# Side-chain swaps in a minibinder against ribosomal protein bL21

The binder covers a patch of strands and adjoining loops on large ribosomal subunit protein bL21 from Bacteria candidate phyla. The patch combines aliphatic side chains, tyrosines and a proline with polar and charged groups.

Target sequence: MSKYAIIETGGKQYRVEEGQPVITERLPDSQAGSKVAFDRVLVIGAEGKTKIGQPYVKGAKVSGTVAAEFKGEKIKVFKYKRKTRQARRRGHRQIYTKTLIQEIRG

Starting binder, 90 residues: SEEEEEEQFDIFMESGHNVASLHLLELLKKGEISKKEMKKGLKIHMAMYVRRNPEIFSKDGKPLSKKEVKEKADKLVKLFMEYAEEEMNQ

The two are predicted to dock like this:
């Protein structure tokens, strides 16, 4: 049975599983093939055993390899201005990184 | 104020910072942790969230003291525990 973790990167939290991809906001200085590690691990679980970090599980690390970087849909930022009817964030497509999770250590 | 506290909780629940907290609730529903264990984890994770978001929790956006962080985090925990009880009763 594969391990899972809740990690924090870029100020957001993600659930990850060994052998599965995760899609996050862009990881800086990475590209397809880059090895990456996440050391801010909030929760690790496997086979009914759970470690809950305080706030991070000590000695924990999640490693993986970047599979792709891609642009998603535009960020929908909704602002109400009665006279202008609506406002949208102009020309911004969020960049995401797809990472294949290889090992959850901890 | 209670209105401010409820707004701060709503911001948290709509954020990408709630994943660990919601996962603790999943574990509680599965019987893998107790309410006490969940509350302990929530206190720590909520304190981290409050400390990192002074624009939400500090009137002037300046860093909060340890006491202020704990006070704000305890309020989020209380509201999350109320949310959790409602979820368990559905």
């Amino acid at each position: 049975m594969s391990k899972y973790a809740i990690i924090e990167t870029g100020g957001k939290q993600y659930r990850v599983e060994e052998g599965q991809p995760v899609i996050t906001e862009r990881l800086p200085d990475s590209q397809a093939g880059s090895k990456v590690a996440f050391d801010r691990v909030l929760v690790i679980g496997a086979e009914g055993k759970t470690k809950i970090g305080q706030p991070y599980v000590k000695g924990a690390k999640v490693s993986g390899t970047v599979a792709a970087e891609f642009k998603g849909e535009k960020i929908k930022v909704f602002k109400y201005k009665r006279k202008t009817r609506q406002a949208r964030r102009r020309g911004h497509r969020q960049i995401y990184t797809k990472t294949l999770i290889q090992e959850i250590r901890g | 104020s209670e209105e401010e506290e409820e707004e701060q909780f709503d911001i948290f629940m709509e954020s990408g910072h709630n994943v660990a907290s919601l996962h603790l609730l999943e574990l509680l529903k599965k019987g893998e942790i107790s309410k006490k264990e969940m509350k302990k984890g929530l206190k720590i994770h909520m304190a981290m969230y409050v400390r990192r978001n002074p624009e939400i929790f500090s009137k002037d956006g300046k860093p909060l003291s340890k006491k202020e962080v704990k006070e704000k985090a305890d309020k989020l925990v209380k509201l999350f525990m109320e949310y959790a009880e409602e979820e368990m009763n559905q």

Target residues are always marked as such, and all others belong to the binder. Initially, the backbone leading into helix 2 hydrogen-bonds with target Gln13, while helix 2 lies against target Tyr4, Ile6, Leu42, Thr50 and Ile52. Helix 3 covers target Gln54, Pro55 and Tyr56.

All structures and outcomes come from computational predictions, and none is measured. Each candidate is built on the baseline, the best design so far, and its swaps are kept only if it improves on that design.

## 1. Position 16

Tyrosine in place of Gly16 leaves predicted affinity about the same. This loop residue keeps its backbone hydrogen bond to target Gln13 and adds contacts with target Lys12, Ile75 and Val77, to no evident benefit.

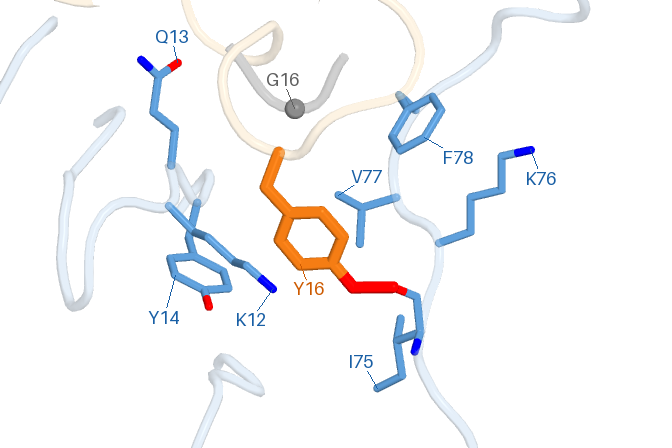
Tyrosine (orange) in place of Gly16 (gray), with target residues in blue, including Lys12, Gln13, Ile75 and Val77. Throughout, dashed lines are the polar contacts of just the one model drawn; a bond that most other predictions lack is treated as absent in the text.

## 2. Position 32

With proline in place of Glu32, the candidate comes out behind in the prediction. The loop loses glancing contacts with target Gly48 and Thr50, although His45 gains hydrogen bonds to the backbone of target Gly53 and Pro55. Proline's restricted backbone may suit this loop poorly.

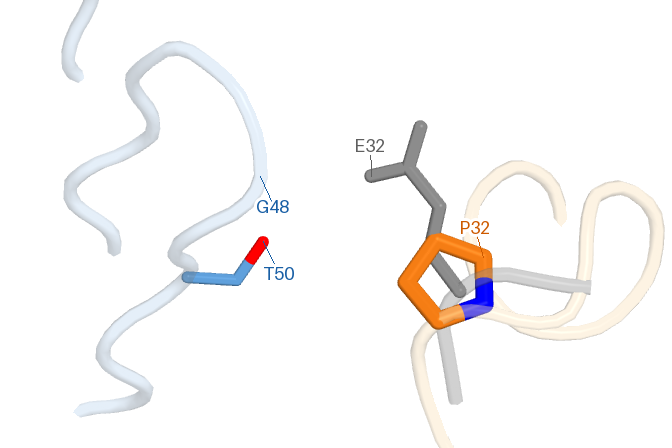
Proline in place of Glu32, with target Gly48 and Thr50.

## 3. Position 18

Glutamate in place of Asn18 increases predicted affinity greatly, and this candidate becomes the baseline. Both residues, at the start of helix 2, only graze target Gln13. His45 gains hydrogen bonds to the backbone of target Gly53 and Pro55, but these also appear in candidate 2, so the contacts do not explain the gain.

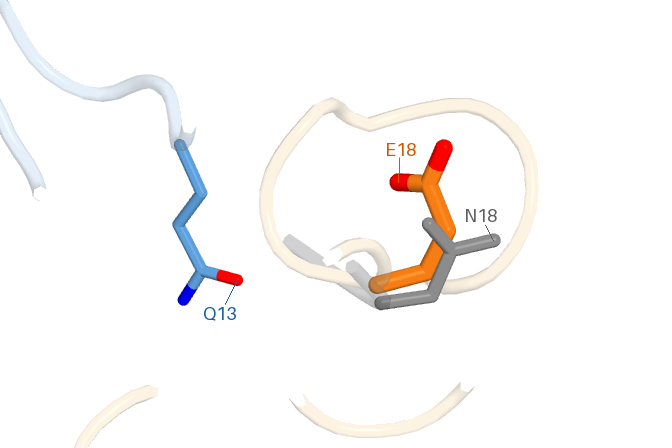
Glutamate in place of Asn18, with target Gln13.

## 4. Position 7

A candidate with isoleucine in place of Glu7 underperforms in silico. This helix 1 position loses only a marginal contact with target Tyr80. A hydrophobic side chain may be unfavorable where it finds no steady partner.

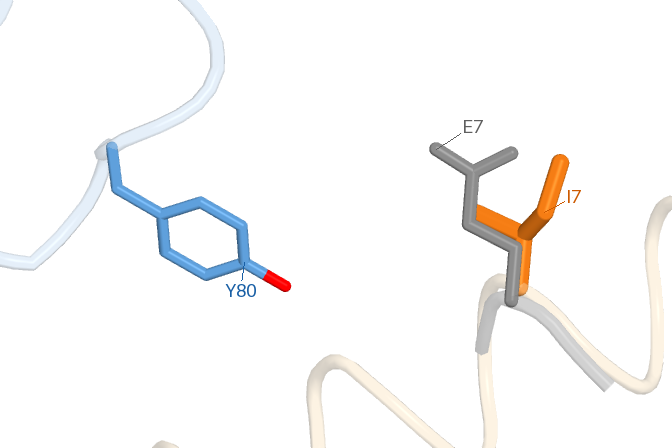
Isoleucine in place of Glu7, with target Tyr80.

## 5. Position 16

Serine in place of Gly16 is expected to give a much weaker binder. It retains the backbone hydrogen bond to target Gln13 and adds contact with target Lys12. The contacts leave the loss unexplained, and simple crowding is unlikely because the larger tyrosine is tolerated in the starting design.

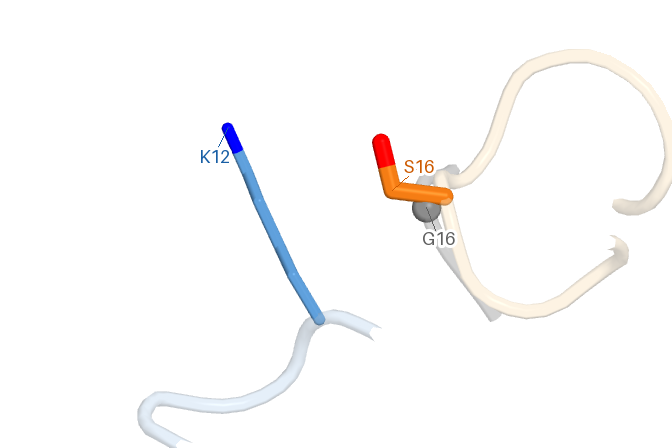
Serine in place of Gly16, with target Lys12.

## 6. Positions 41 and 48

With glutamate in place of Gly41 and leucine in place of Met48, predicted affinity decreases sharply. In helix 3, Glu41 rests against target Ile52, which glycine hardly reaches, and hydrogen-bonds to target Gln54. Leu48 keeps methionine's contacts with target Pro55 and Tyr56, while His45 loses its bond to the backbone of target Pro55. A charge beside a hydrophobic residue could be costly, as could leucine's branched shape, but the two effects cannot be separated.

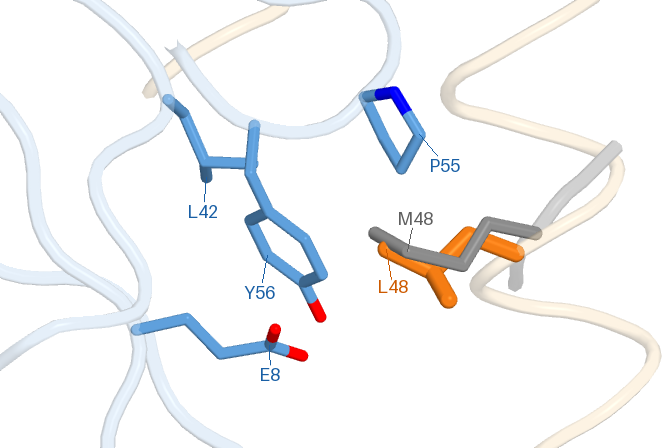
Leucine in place of Met48, with target Glu8, Leu42, Pro55 and Tyr56.

## 7. Positions 16 and 18

Combining serine in place of Gly16 with aspartate in place of Glu18 puts the candidate far behind in the prediction. Ser16 again meets target Lys12. Asp18 trades a faint contact with target Gln13 for a salt bridge to target Lys79, and Asp10 pairs with target Arg82, but His45 loses its hydrogen bonds to the target backbone. Serine alone already causes a large drop, so aspartate's effect is unclear.

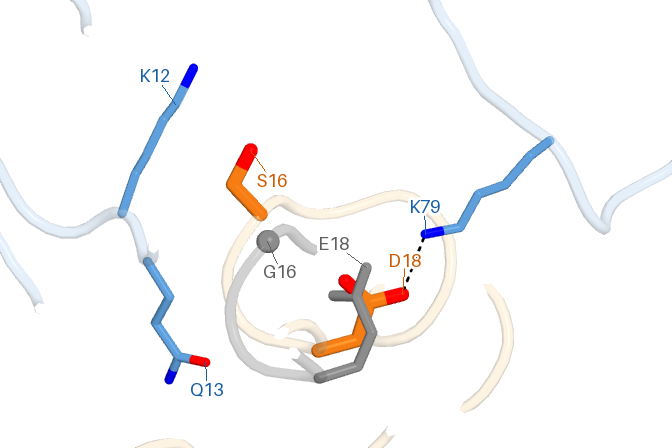
Serine in place of Gly16 and aspartate in place of Glu18, with target Lys12, Gln13 and Lys79.

## 8. Positions 32 and 38

Lysine in place of both Glu32 and Met38 makes the design less likely to bind, by the model. Position 32 still only skims the target, and position 38 in helix 3 has no lasting contact before or after. His45 loses its hold on target Gly53 and Pro55, which suggests an indirect shift of helix 3 that either swap might cause.

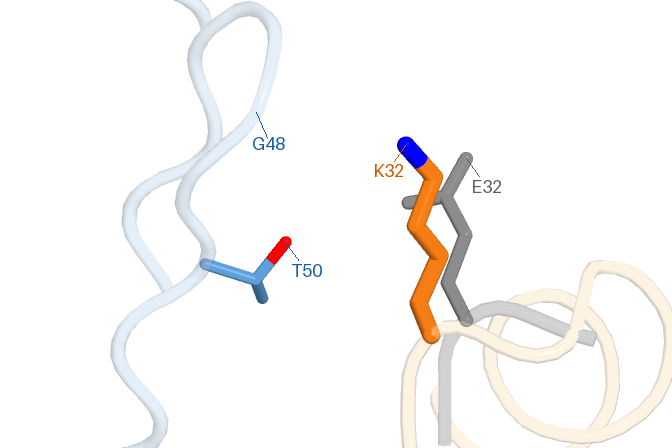
Lysine in place of Glu32, with target Gly48 and Thr50.

## 9. Position 41

With tyrosine in place of Gly41, the candidate outperforms the baseline in silico and replaces it. Where glycine scarcely reaches target Ile52, the ring lies against target Ile52 and Gln54, probably filling open space at the interface. Elsewhere, His23 gains contact with target Val43 and Glu32 hydrogen-bonds to target Thr50. His45 loses its contact with target Leu42 and its bond to the backbone of target Pro55.

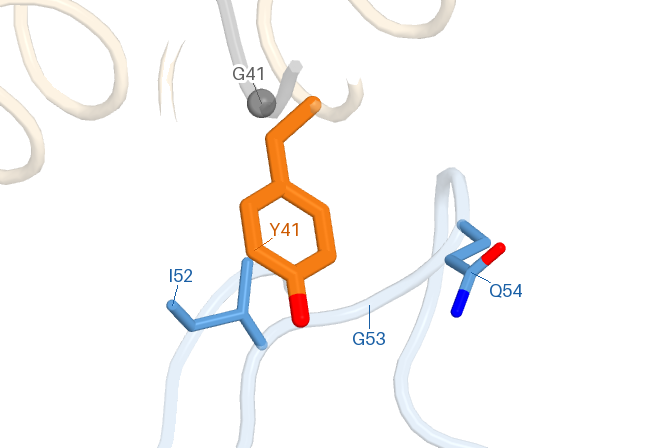
Tyrosine in place of Gly41, with target Ile52, Gly53 and Gln54.

## 10. Position 5

Aspartate in place of Glu5 makes no appreciable difference to the prediction. The swap preserves the charge, and neither side chain engages the target from this part of helix 1.

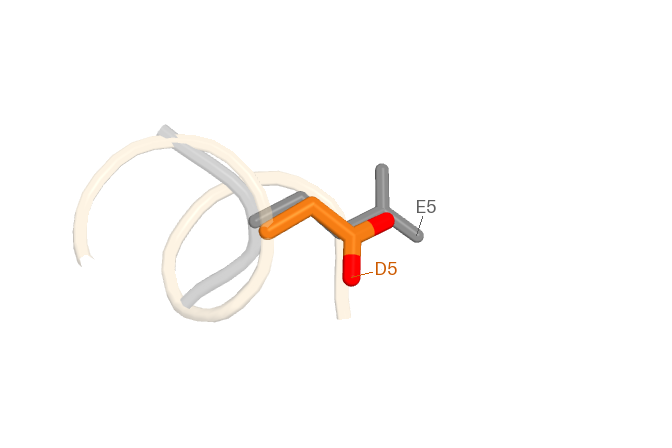
Aspartate in place of Glu5, with no target residue close enough to be drawn.

## 11. Position 52

Glutamate in place of Arg52 comes out level in the prediction. Arginine, in helix 3, forms a salt bridge with target Glu8 and a hydrogen bond to target Tyr56, but sits near the like charge of target Arg40. Glutamate loses the hydrogen bond, pairs with target Arg40 and faces repulsion from target Glu8. Either charge thus meets both attraction and repulsion, which may explain the tie.

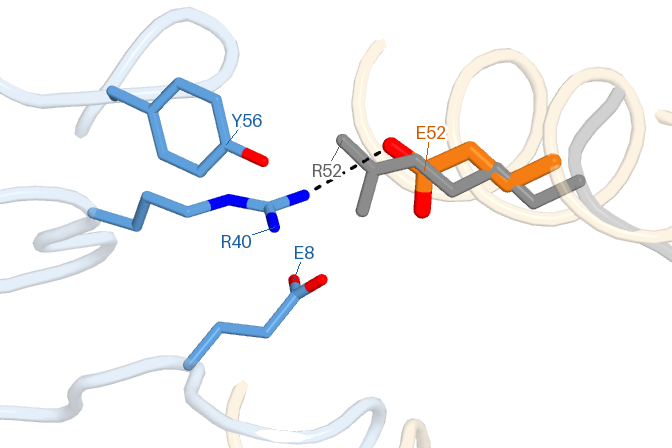
Glutamate in place of Arg52, with target Glu8, Arg40 and Tyr56.

## 12. Positions 17 and 45

The candidate with alanine in place of His17 and phenylalanine in place of His45 is expected to be a stronger binder, and it becomes the baseline. Ala17 gives up the loop's contacts with target Gly11 but keeps the backbone bond to target Gln13. Phe45 loses histidine's hydrogen bond to target Gly53, stays against target Pro55 and also reaches target Leu42 and Ile52. A nonpolar ring plausibly suits this hydrophobic cluster, although neither swap is tested alone.

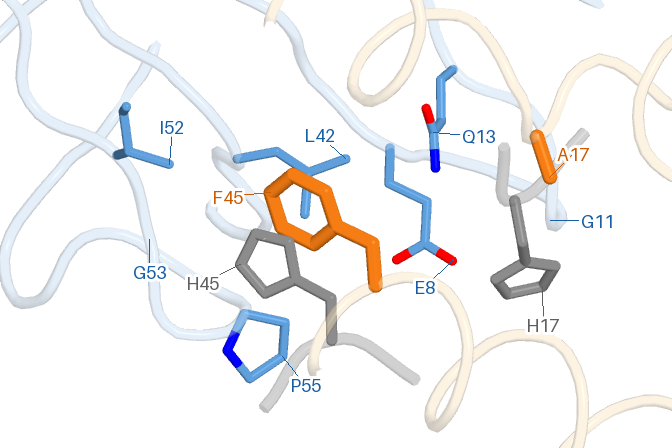
Phenylalanine in place of His45 and alanine in place of His17, with target residues including Gly11, Gln13, Leu42, Ile52 and Pro55.

## 13. Positions 55 and 58

With lysine in place of both Glu55 and Ser58, predicted affinity holds steady. These loop positions make no persistent target contact in either form, so the added positive charge appears to find no partner.

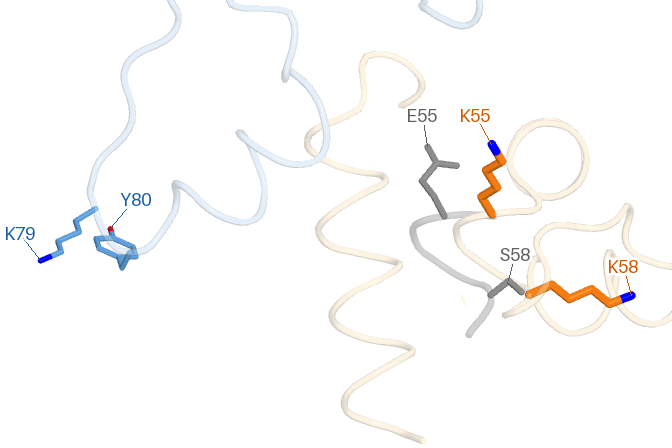
Lysine in place of Glu55 and Ser58, with target Lys79 and Tyr80.

## 14. Position 55

Glycine in place of Glu55 performs on a par with the baseline in silico. Neither residue holds a contact with the target, consistent with a dispensable side chain.

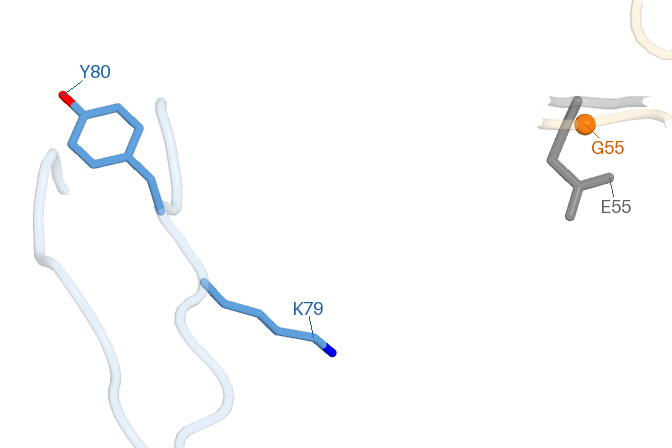
Glycine in place of Glu55, with target Lys79 and Tyr80.

## 15. Position 32

Glycine in place of Glu32 leaves the design about as likely to bind, by the model. The hydrogen bond to target Thr50 disappears, so it probably contributes little. This also suggests that proline's earlier penalty reflects its rigidity more than the removal of glutamate.

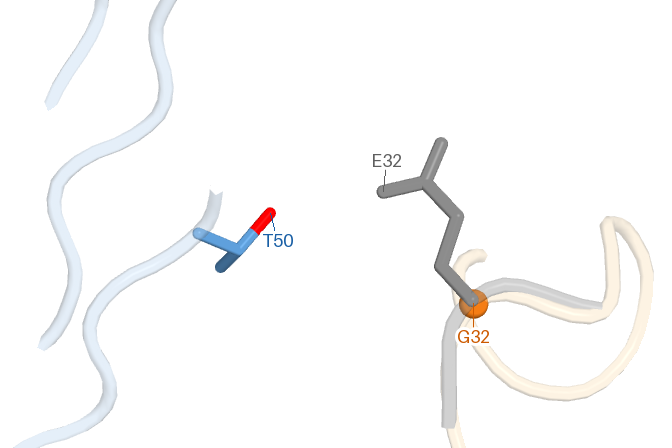
Glycine in place of Glu32, with target Thr50.

## 16. Position 7

With glutamine in place of Glu7, the prediction is essentially unchanged. Neither has a stable target contact. Together with the isoleucine result, this suggests that polarity matters more here than charge.

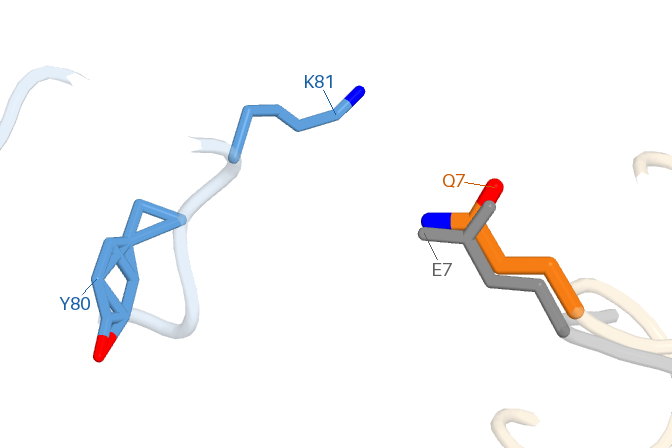
Glutamine in place of Glu7, with target Tyr80 and Lys81.

## 17. Position 17

Glutamine in place of Ala17 is expected to give a similarly strong binder. It keeps the backbone bond to target Gln13 and restores the packing and hydrogen bond that histidine makes with target Gly11. Those restored contacts therefore seem to add little.

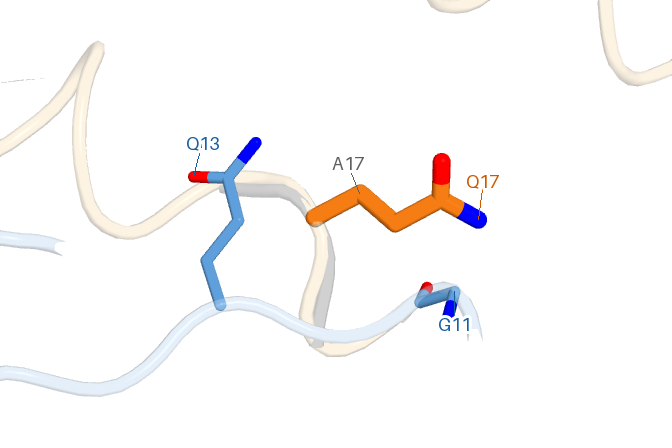
Glutamine in place of Ala17, with target Gly11 and Gln13.

## 18. Position 23

Valine in place of His23 roughly matches the baseline in silico. This helix 2 position still lies against target Tyr4 and Ile6, but loses its hydrogen bond to the former and its contact with target Val43. Leu27 now meets target Thr50, and Glu32 no longer bonds to it. The retained nonpolar contact may be sufficient.

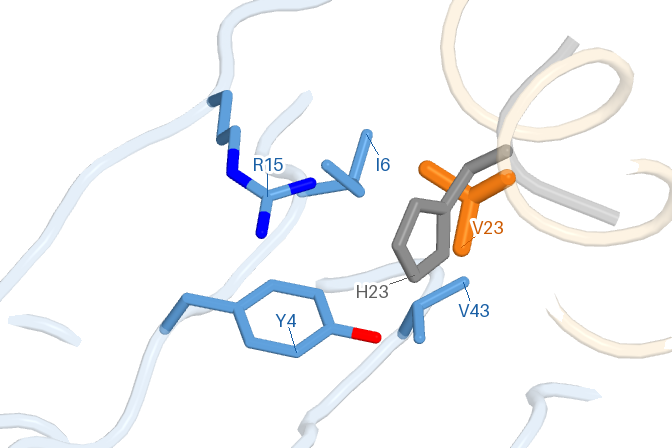
Valine in place of His23, with target Tyr4, Ile6, Arg15 and Val43.

## 19. Position 52

Lysine in place of Arg52 has no clear effect on predicted affinity. It reproduces the salt bridge with target Glu8, the hydrogen bond to target Tyr56 and the proximity to target Arg40, as its shared charge would suggest. Glu32 loses its bond to target Thr50 without apparent cost.

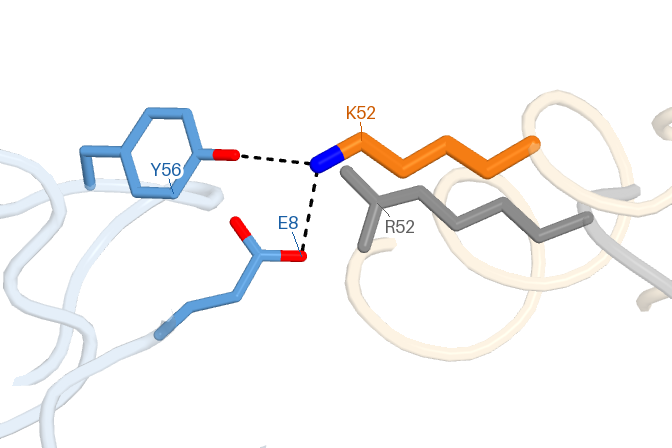
Lysine in place of Arg52, with target Glu8 and Tyr56.

## The best design and what the predictions favor

Candidate 12 is the best design overall, coming out far ahead of the start in the prediction with a confidently modelled interface. It carries alanine in place of His17, glutamate in place of Asn18, tyrosine in place of Gly41 and phenylalanine in place of His45.

Final sequence: SEEEEEEQFDIFMESGAEVASLHLLELLKKGEISKKEMKKYLKIFMAMYVRRNPEIFSKDGKPLSKKEVKEKADKLVKLFMEYAEEEMNQ

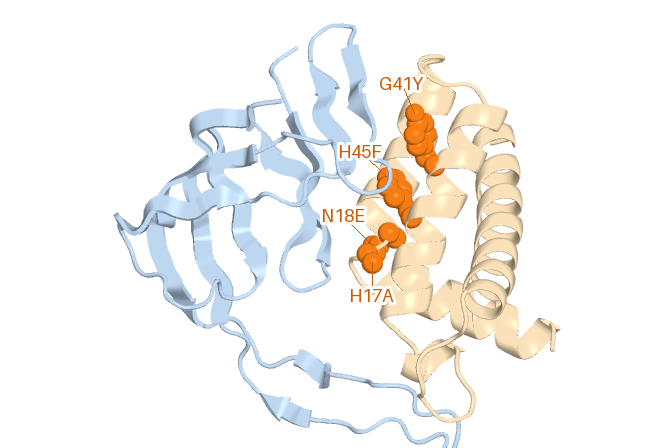
The final complex, with the target in pale blue, the binder in pale orange and side chains that differ from the start as orange spheres.

The predictions favor a binder that anchors its backbone to target Gln13 through positions 16, 17, 19 and 20 and covers the neighboring hydrophobic surface. In helix 2, Val19, Ala20 and Leu24 supply nonpolar contacts with target Ile6, Leu42 and Ile52, and either histidine or valine serves at 23. In helix 3, Ile44 and Met48 cover the loop around target Pro55. Aromatic rings are favored beside target Ile52: tyrosine at 41 and, in combination with Ala17, phenylalanine at 45. Glutamate is strongly favored at 18 despite little direct contact, while position 52 accepts either charge.

The predictions argue against serine at 16, proline at 32 and isoleucine at 7. They also disfavor glutamate at 41 paired with leucine at 48, and lysines together at 32 and 38. Extra hydrogen bonds or salt bridges do not reliably increase predicted affinity on this surface.